# Antibody variants against a fused DSP-PTPase phosphatase/NAD kinase-like protein

The target is a fused DSP-PTPase phosphatase/NAD kinase-like protein from Kordiimonas sp.

Target sequence, possibly a single domain (residues unprefixed): MKWLLVICAVLFTANASLAQQSLPPLEVPNVRQPAPNLITGGHPTRSDLEALKDTGVTTLINLQGLEESSLDEAAIADELGLRYIALPVTSRNDLTFENAEKLDAALKLAEGPTFLHCASGNRVGALMALRAFHVQKMSPSEAMKVGAEAGLTSLTSTVDELISNAREEK

Starting Fv (heavy chain H:, light chain L:, each numbered sequentially): VH: EVQLVESGGGLVQPGGSLRLSCAASGFTFTRYYMHWVRQAPGKGLEWVGWIDPKNGDTDYADSVKGRFTISADTSKNTAYLQMNSLRAEDTAVYYCARSLRGQFDFHYWGQGTLVTVSS VL: DIQMTQSPSSLSASVGDRVTITCRASQDIDRGLAWYQQKPGKAPKLLIYSAILHNSGVPSRFSGSGSGTDFTLTISSLQPEDFATYYCQQYYSSRSTFGQGTKVEIK

All structures and effects are computed predictions, and none has been confirmed by experiment.

## The heavy-chain loops

The first variant swaps R to F at position H:31 and S to T at position L:93. H:R31 lies against L80 and G81 and hydrogen-bonds to the E79 and L80 backbone, but sits near the positive K53; L:S93 has no stable target contact. Predicted affinity rises, and this variant becomes the template for further swaps. H:F31 keeps the packing without the hydrogen bonds, while L:T93 stays off the target. Relief of charge repulsion is a likely reason, although the swaps are not tested separately.

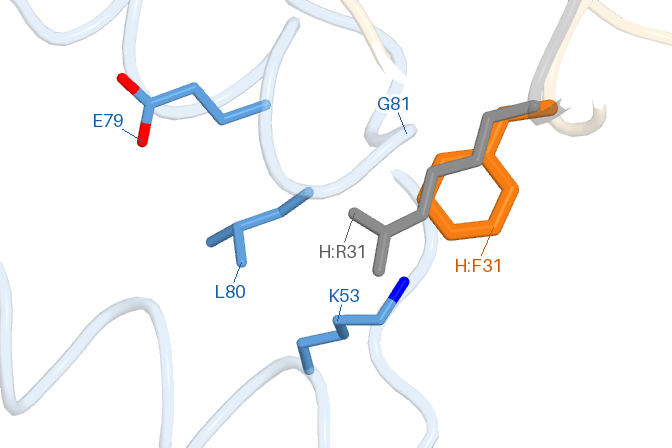
R to F at position H:31 near K53, E79, L80 and G81, with the old side chain gray, the new one orange and target residues blue. Each close-up shows one of several predicted models, with close polar atoms joined by dashes; some don't hold up in repeat predictions, and the text doesn't count them.

In CDR-H3, Q to D at position H:103 replaces a glutamine that rests on R83 and hydrogen-bonds to E111. Predicted affinity falls sharply. No reliable binding arrangement emerges, so repulsion between the new carboxylate and E111 is only a possible explanation.

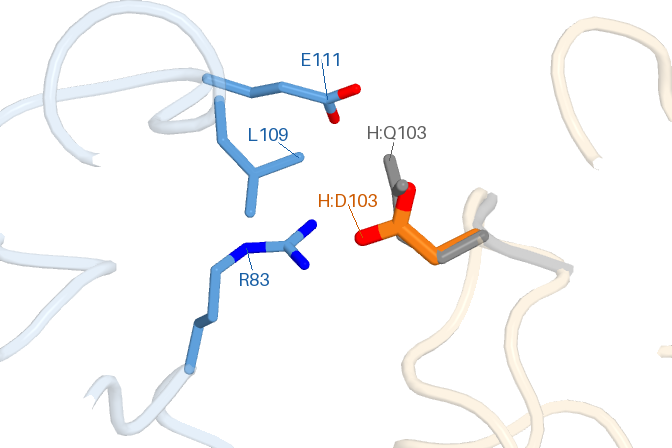
Q to D at position H:103, overlaid on the template's pose, with R83, L109 and E111.

## The light chain around L109

Y to R at position L:49 changes a framework tyrosine that contacts I85 and L109. The variant is predicted to bind far worse and cannot be placed on the target with confidence. These nonpolar target residues probably suit an aromatic ring better than a charge that needs water around it.

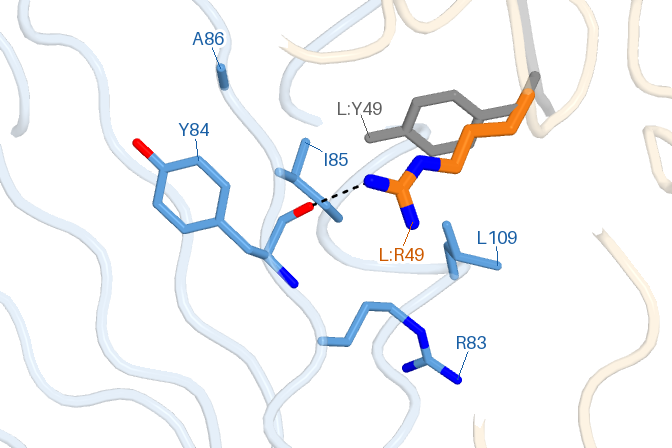
Y to R at position L:49 beside R83, I85 and L109.

Y to F at position L:91 removes the hydroxyl from a CDR-L3 residue with no persistent target contact. Predicted affinity increases greatly, and the swap enters the template. L:F91 now touches L109, and H:L100 gains contact with G81. A less polar ring may settle more easily beside the leucine, though the contact changes are modest for so large an effect.

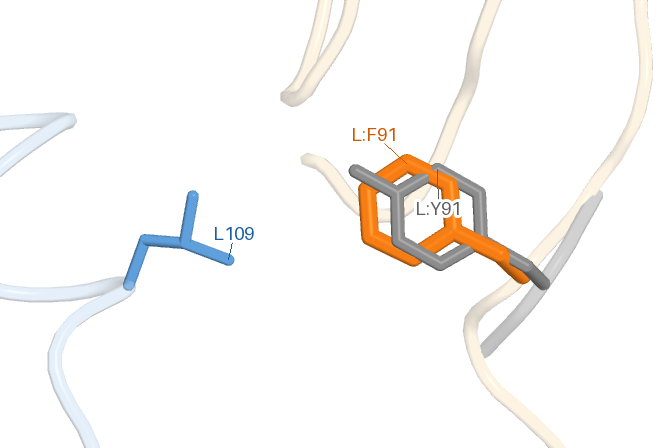
Y to F at position L:91 near L109, with the earlier binder overlaid on the new pose.

## The heavy chain along D78 to R83

Y to F at position H:32 comes with M to I at position H:34. H:Y32 hydrogen-bonds to the D78 backbone and touches G81, whereas H:M34 makes no lasting contact. The variant ranks higher, and both swaps are carried forward. H:F32 lies against D78 and G81, H:I34 remains off the target, and H:T28 gains a backbone-to-backbone hydrogen bond with D78. Either swap may help by adjusting how CDR-H1 sits.

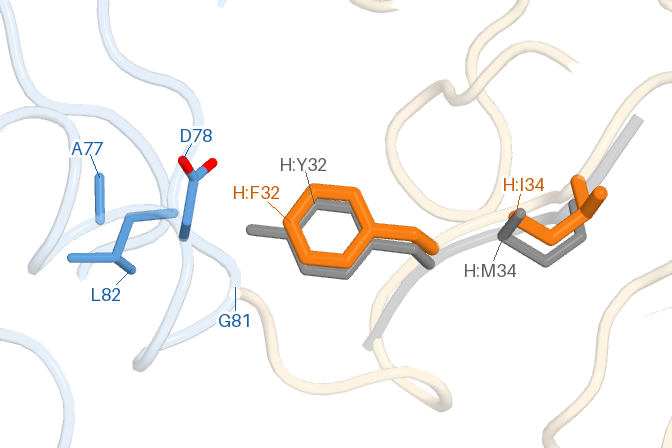
Y to F at position H:32 and M to I at position H:34, with A77, D78, G81 and L82.

F to D at position H:27 and F to L at position H:32 replace rings that contact D78, with H:F32 also reaching G81. The predicted effect is negative. Neither new residue holds a contact, H:T28 loses its hydrogen bonds to the D78 and E79 backbone, and H:L100 leaves L82. Lost packing and an added acid near D78 could each contribute.

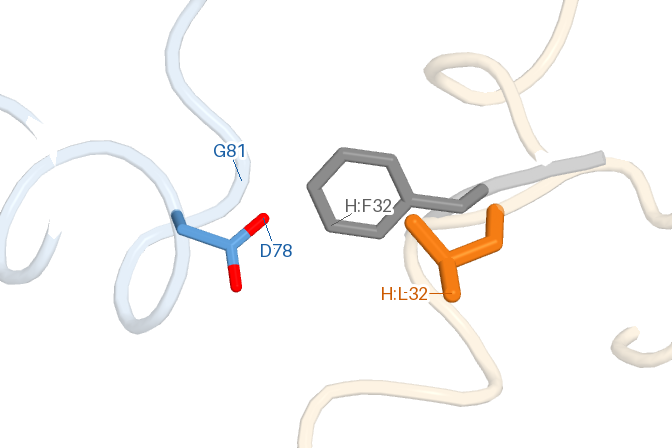
F to L at position H:32 beside D78 and G81.

Another variant pairs F to Y at position H:32 with R to K at position H:98, altering the ring on D78 and G81 and the arginine that forms a salt bridge with D78. Predicted affinity is essentially unchanged, and the template stands. H:K98 preserves the bridge, and H:Y32 keeps the packing while hydrogen-bonding to the A77 and D78 backbone. H:Y108 gains a hydrogen bond to D78 as H:T28 loses its own, so gains and losses may cancel.

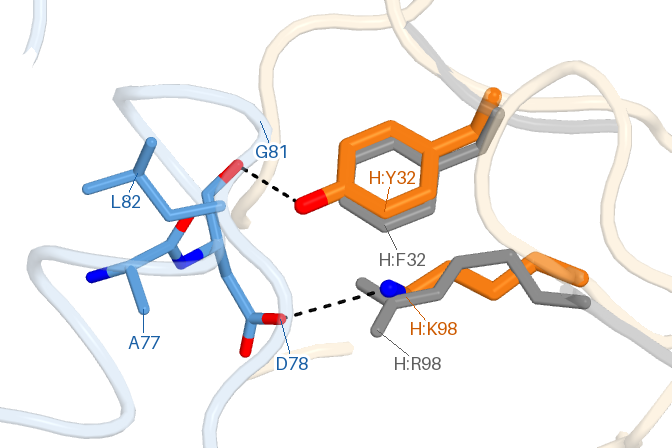
F to Y at position H:32 and R to K at position H:98, with A77, D78 and G81.

D to K at position H:105 is combined with Y to F at position H:108. H:D105 forms a salt bridge with R83, while H:Y108 only grazes D78. Predicted affinity decreases steeply. H:K105 puts a positive charge beside R83, H:F108 has no stable contact, and H:F27 and H:T28 lose their hold around D78 and E79. Charge reversal is the likelier cause, though the missing hydroxyl may also matter.

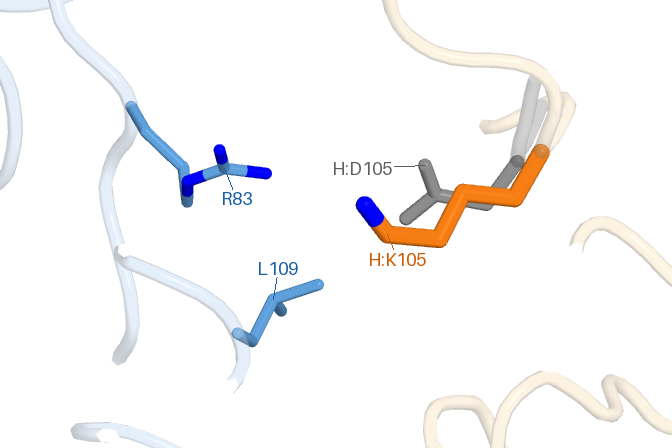
D to K at position H:105 near R83 and L109.

L to F at position H:100 accompanies R to Y at position L:31. The leucine spans G81, L82 and R83, and the arginine touches A105. The variant ranks about level with the template and is not adopted. H:F100 retains L82 and R83, and L:Y31 extends to K108, which also forms a salt bridge with L:D30. New hydrogen bonds link H:Q103 to the L109 backbone and H:H107 to R83. The loss of the H:F27 and H:T28 contacts may offset these gains.

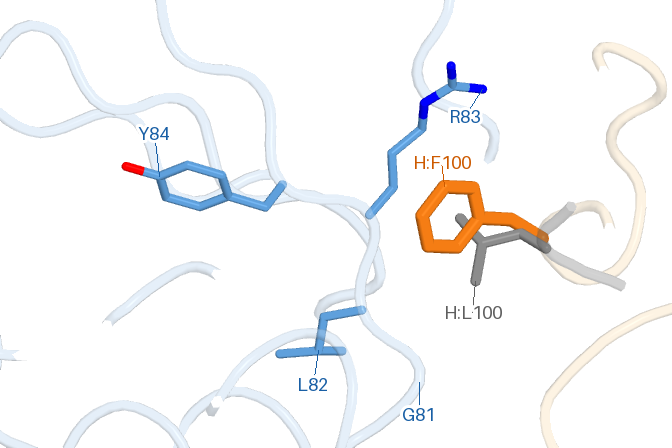
L to F at position H:100 beside G81, L82, R83 and Y84.

L to E at position H:100 puts an acid in place of the same leucine on G81, L82 and R83. The predicted effect is strongly negative. H:E100 touches only R83, and the H:D105 salt bridge disappears, although H:Q103 reaches L109 and H:F104 reaches W3. The position appears to need nonpolar packing despite the neighboring target arginine.

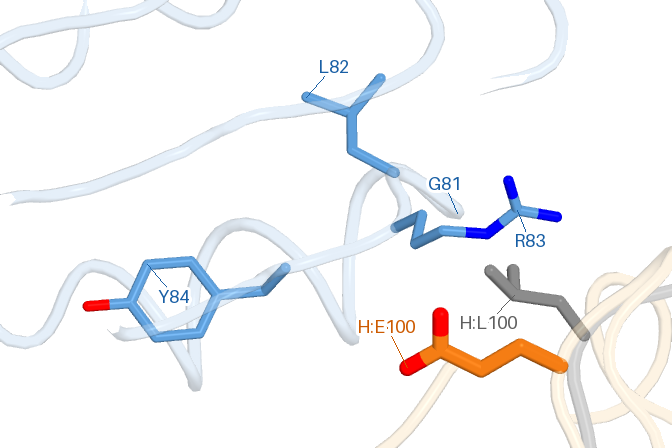
L to E at position H:100 beside G81, L82, R83 and Y84.

## The light chain along K102 to L109

L to M at position L:53 and F to P at position L:91 change a leucine seated on K102, A105 and A106 and a ring that lightly brushes L109. The variant ranks far lower. L:M53 keeps only K102, L:P91 loses touch with the target, and H:T28 loses its backbone bond with D78. Branched leucine may fit the small alanines better, and proline may distort CDR-L3, but the effects cannot be separated.

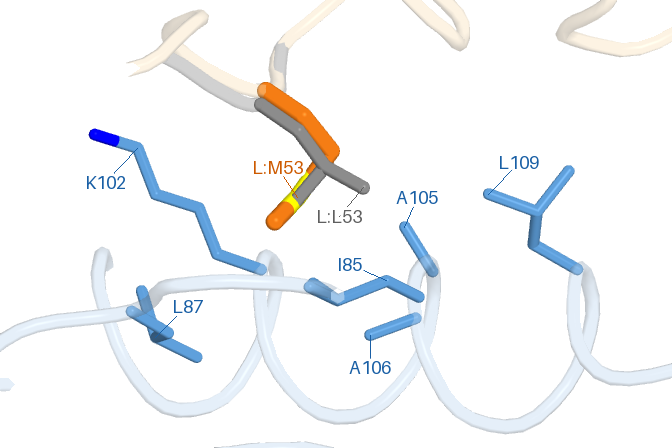
L to M at position L:53 with K102, A105, A106 and L109.

R to Y at position L:31 returns alongside Y to E at position L:49; the old residues contact A105 and L109, respectively. Predicted affinity falls substantially. L:Y31 lies on A105 and K108, and L:E49 trades L109 packing for a salt bridge with R83. L:S50 gains contacts with A105 and L109, while H:F27 and H:T28 lose theirs. Since L:Y31 is tolerated in another pairing and arginine also fares poorly at L:49, replacing that ring with a charge is the probable cause.

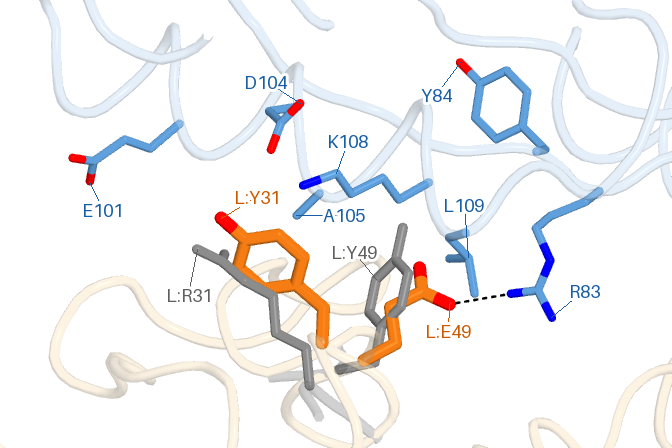
R to Y at position L:31 and Y to E at position L:49, with R83, A105, K108 and L109.

## CDR-H1 and the loops near L109

F to K at position H:27 is paired with Q to W at position H:103. In the template, H:F27 rests on D78 and H:Q103 hydrogen-bonds to R83. The predicted effect is neutral, and neither swap is kept. H:W103 contacts W3, L109 and E111 and hydrogen-bonds to E111. H:K27 has no stable contact, H:T28 loses its hydrogen bonds, and H:F32 leaves G81. The large indole may compensate for a looser CDR-H1.

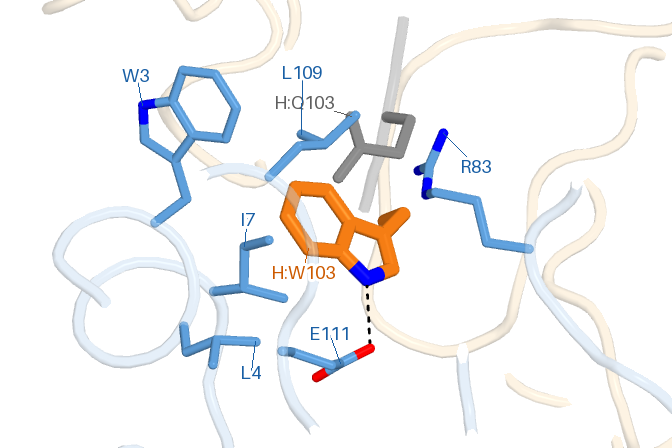
Q to W at position H:103 with W3, R83, L109 and E111.

F to Y at position H:31 and F to T at position H:32 alter adjacent rings, the former on L80 and G81 and the latter on D78 and G81. The variant is predicted to bind about as well as the template, which is retained. H:Y31 keeps its packing, while H:T32 disengages. H:Y108 now lies against D78 and hydrogen-bonds to it, perhaps making up for the missing ring.

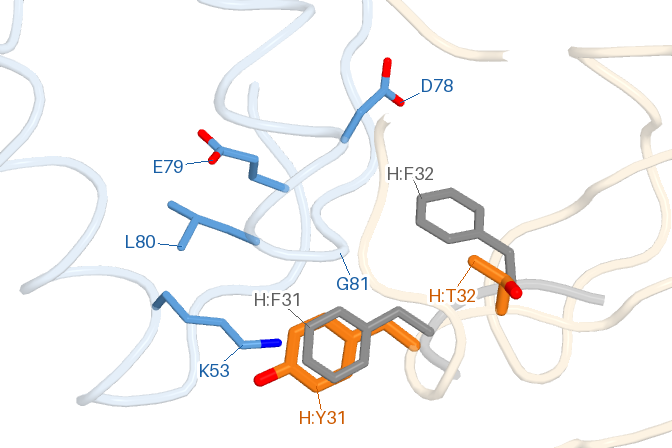
F to Y at position H:31 and F to T at position H:32, with D78, L80 and G81.

F to D at position H:32 comes with S to N at position L:50. H:F32 covers D78 and G81, and L:S50 has only glancing contact with A105 and L109. Predicted affinity decreases sharply, and the modelled complex is too uncertain to assign contacts. Aspartate may be repelled by D78, or the larger asparagine may crowd the target helix.

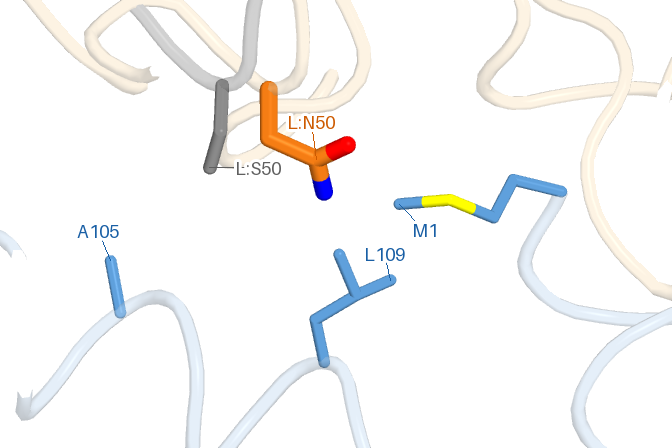
S to N at position L:50 with M1, A105 and L109.

## The whole interface

The best design carries H:F31, H:F32, H:I34, L:F91 and L:T93. It is predicted to bind far better than the starting Fv, with a confidently modelled interface.

Its sequence: VH: EVQLVESGGGLVQPGGSLRLSCAASGFTFTFFYIHWVRQAPGKGLEWVGWIDPKNGDTDYADSVKGRFTISADTSKNTAYLQMNSLRAEDTAVYYCARSLRGQFDFHYWGQGTLVTVSS VL: DIQMTQSPSSLSASVGDRVTITCRASQDIDRGLAWYQQKPGKAPKLLIYSAILHNSGVPSRFSGSGSGTDFTLTISSLQPEDFATYYCQQFYTSRSTFGQGTKVEIK

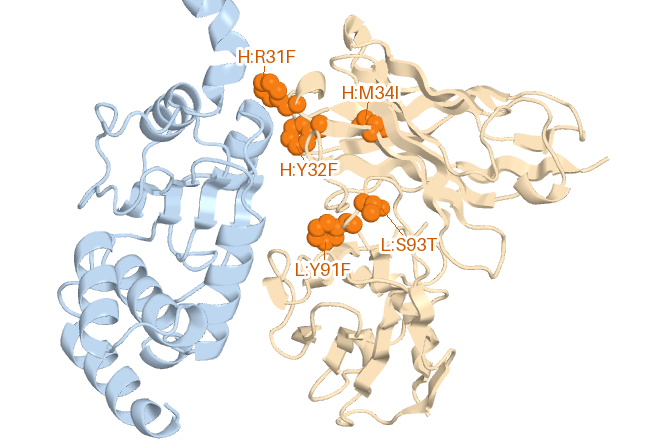
The final complex, with the target pale blue, the binder pale orange and side chains that differ from the start as orange spheres.

Along D78 to R83, the predictions favor nonpolar packing flanked by complementary charges. A positive H:98 meets D78, an acidic H:105 meets R83, H:Q103 hydrogen-bonds to R83, and H:T28 bonds to the target backbone. H:V2 and H:F27 add packing on D78. H:31 suits an aromatic ring, and H:100 a hydrophobic side chain. Phenylalanine serves at H:32, though tyrosine and threonine are tolerated alongside other swaps.

On the helix from E101 to L109, the predictions favor largely hydrophobic light-chain residues: tyrosine at L:49, branched side chains at L:52 and L:53, and phenylalanine at L:91, the only gain traced to a single swap. L:H54 adds a hydrogen bond to K102.

The predictions disfavor acids at H:100 and H:103 and arginine at L:49. Paired swaps also caution against acids at H:27, H:32 and L:49, lysine at H:105 and proline at L:91. A new salt bridge or extra packing need not raise predicted affinity when existing contacts are lost in exchange.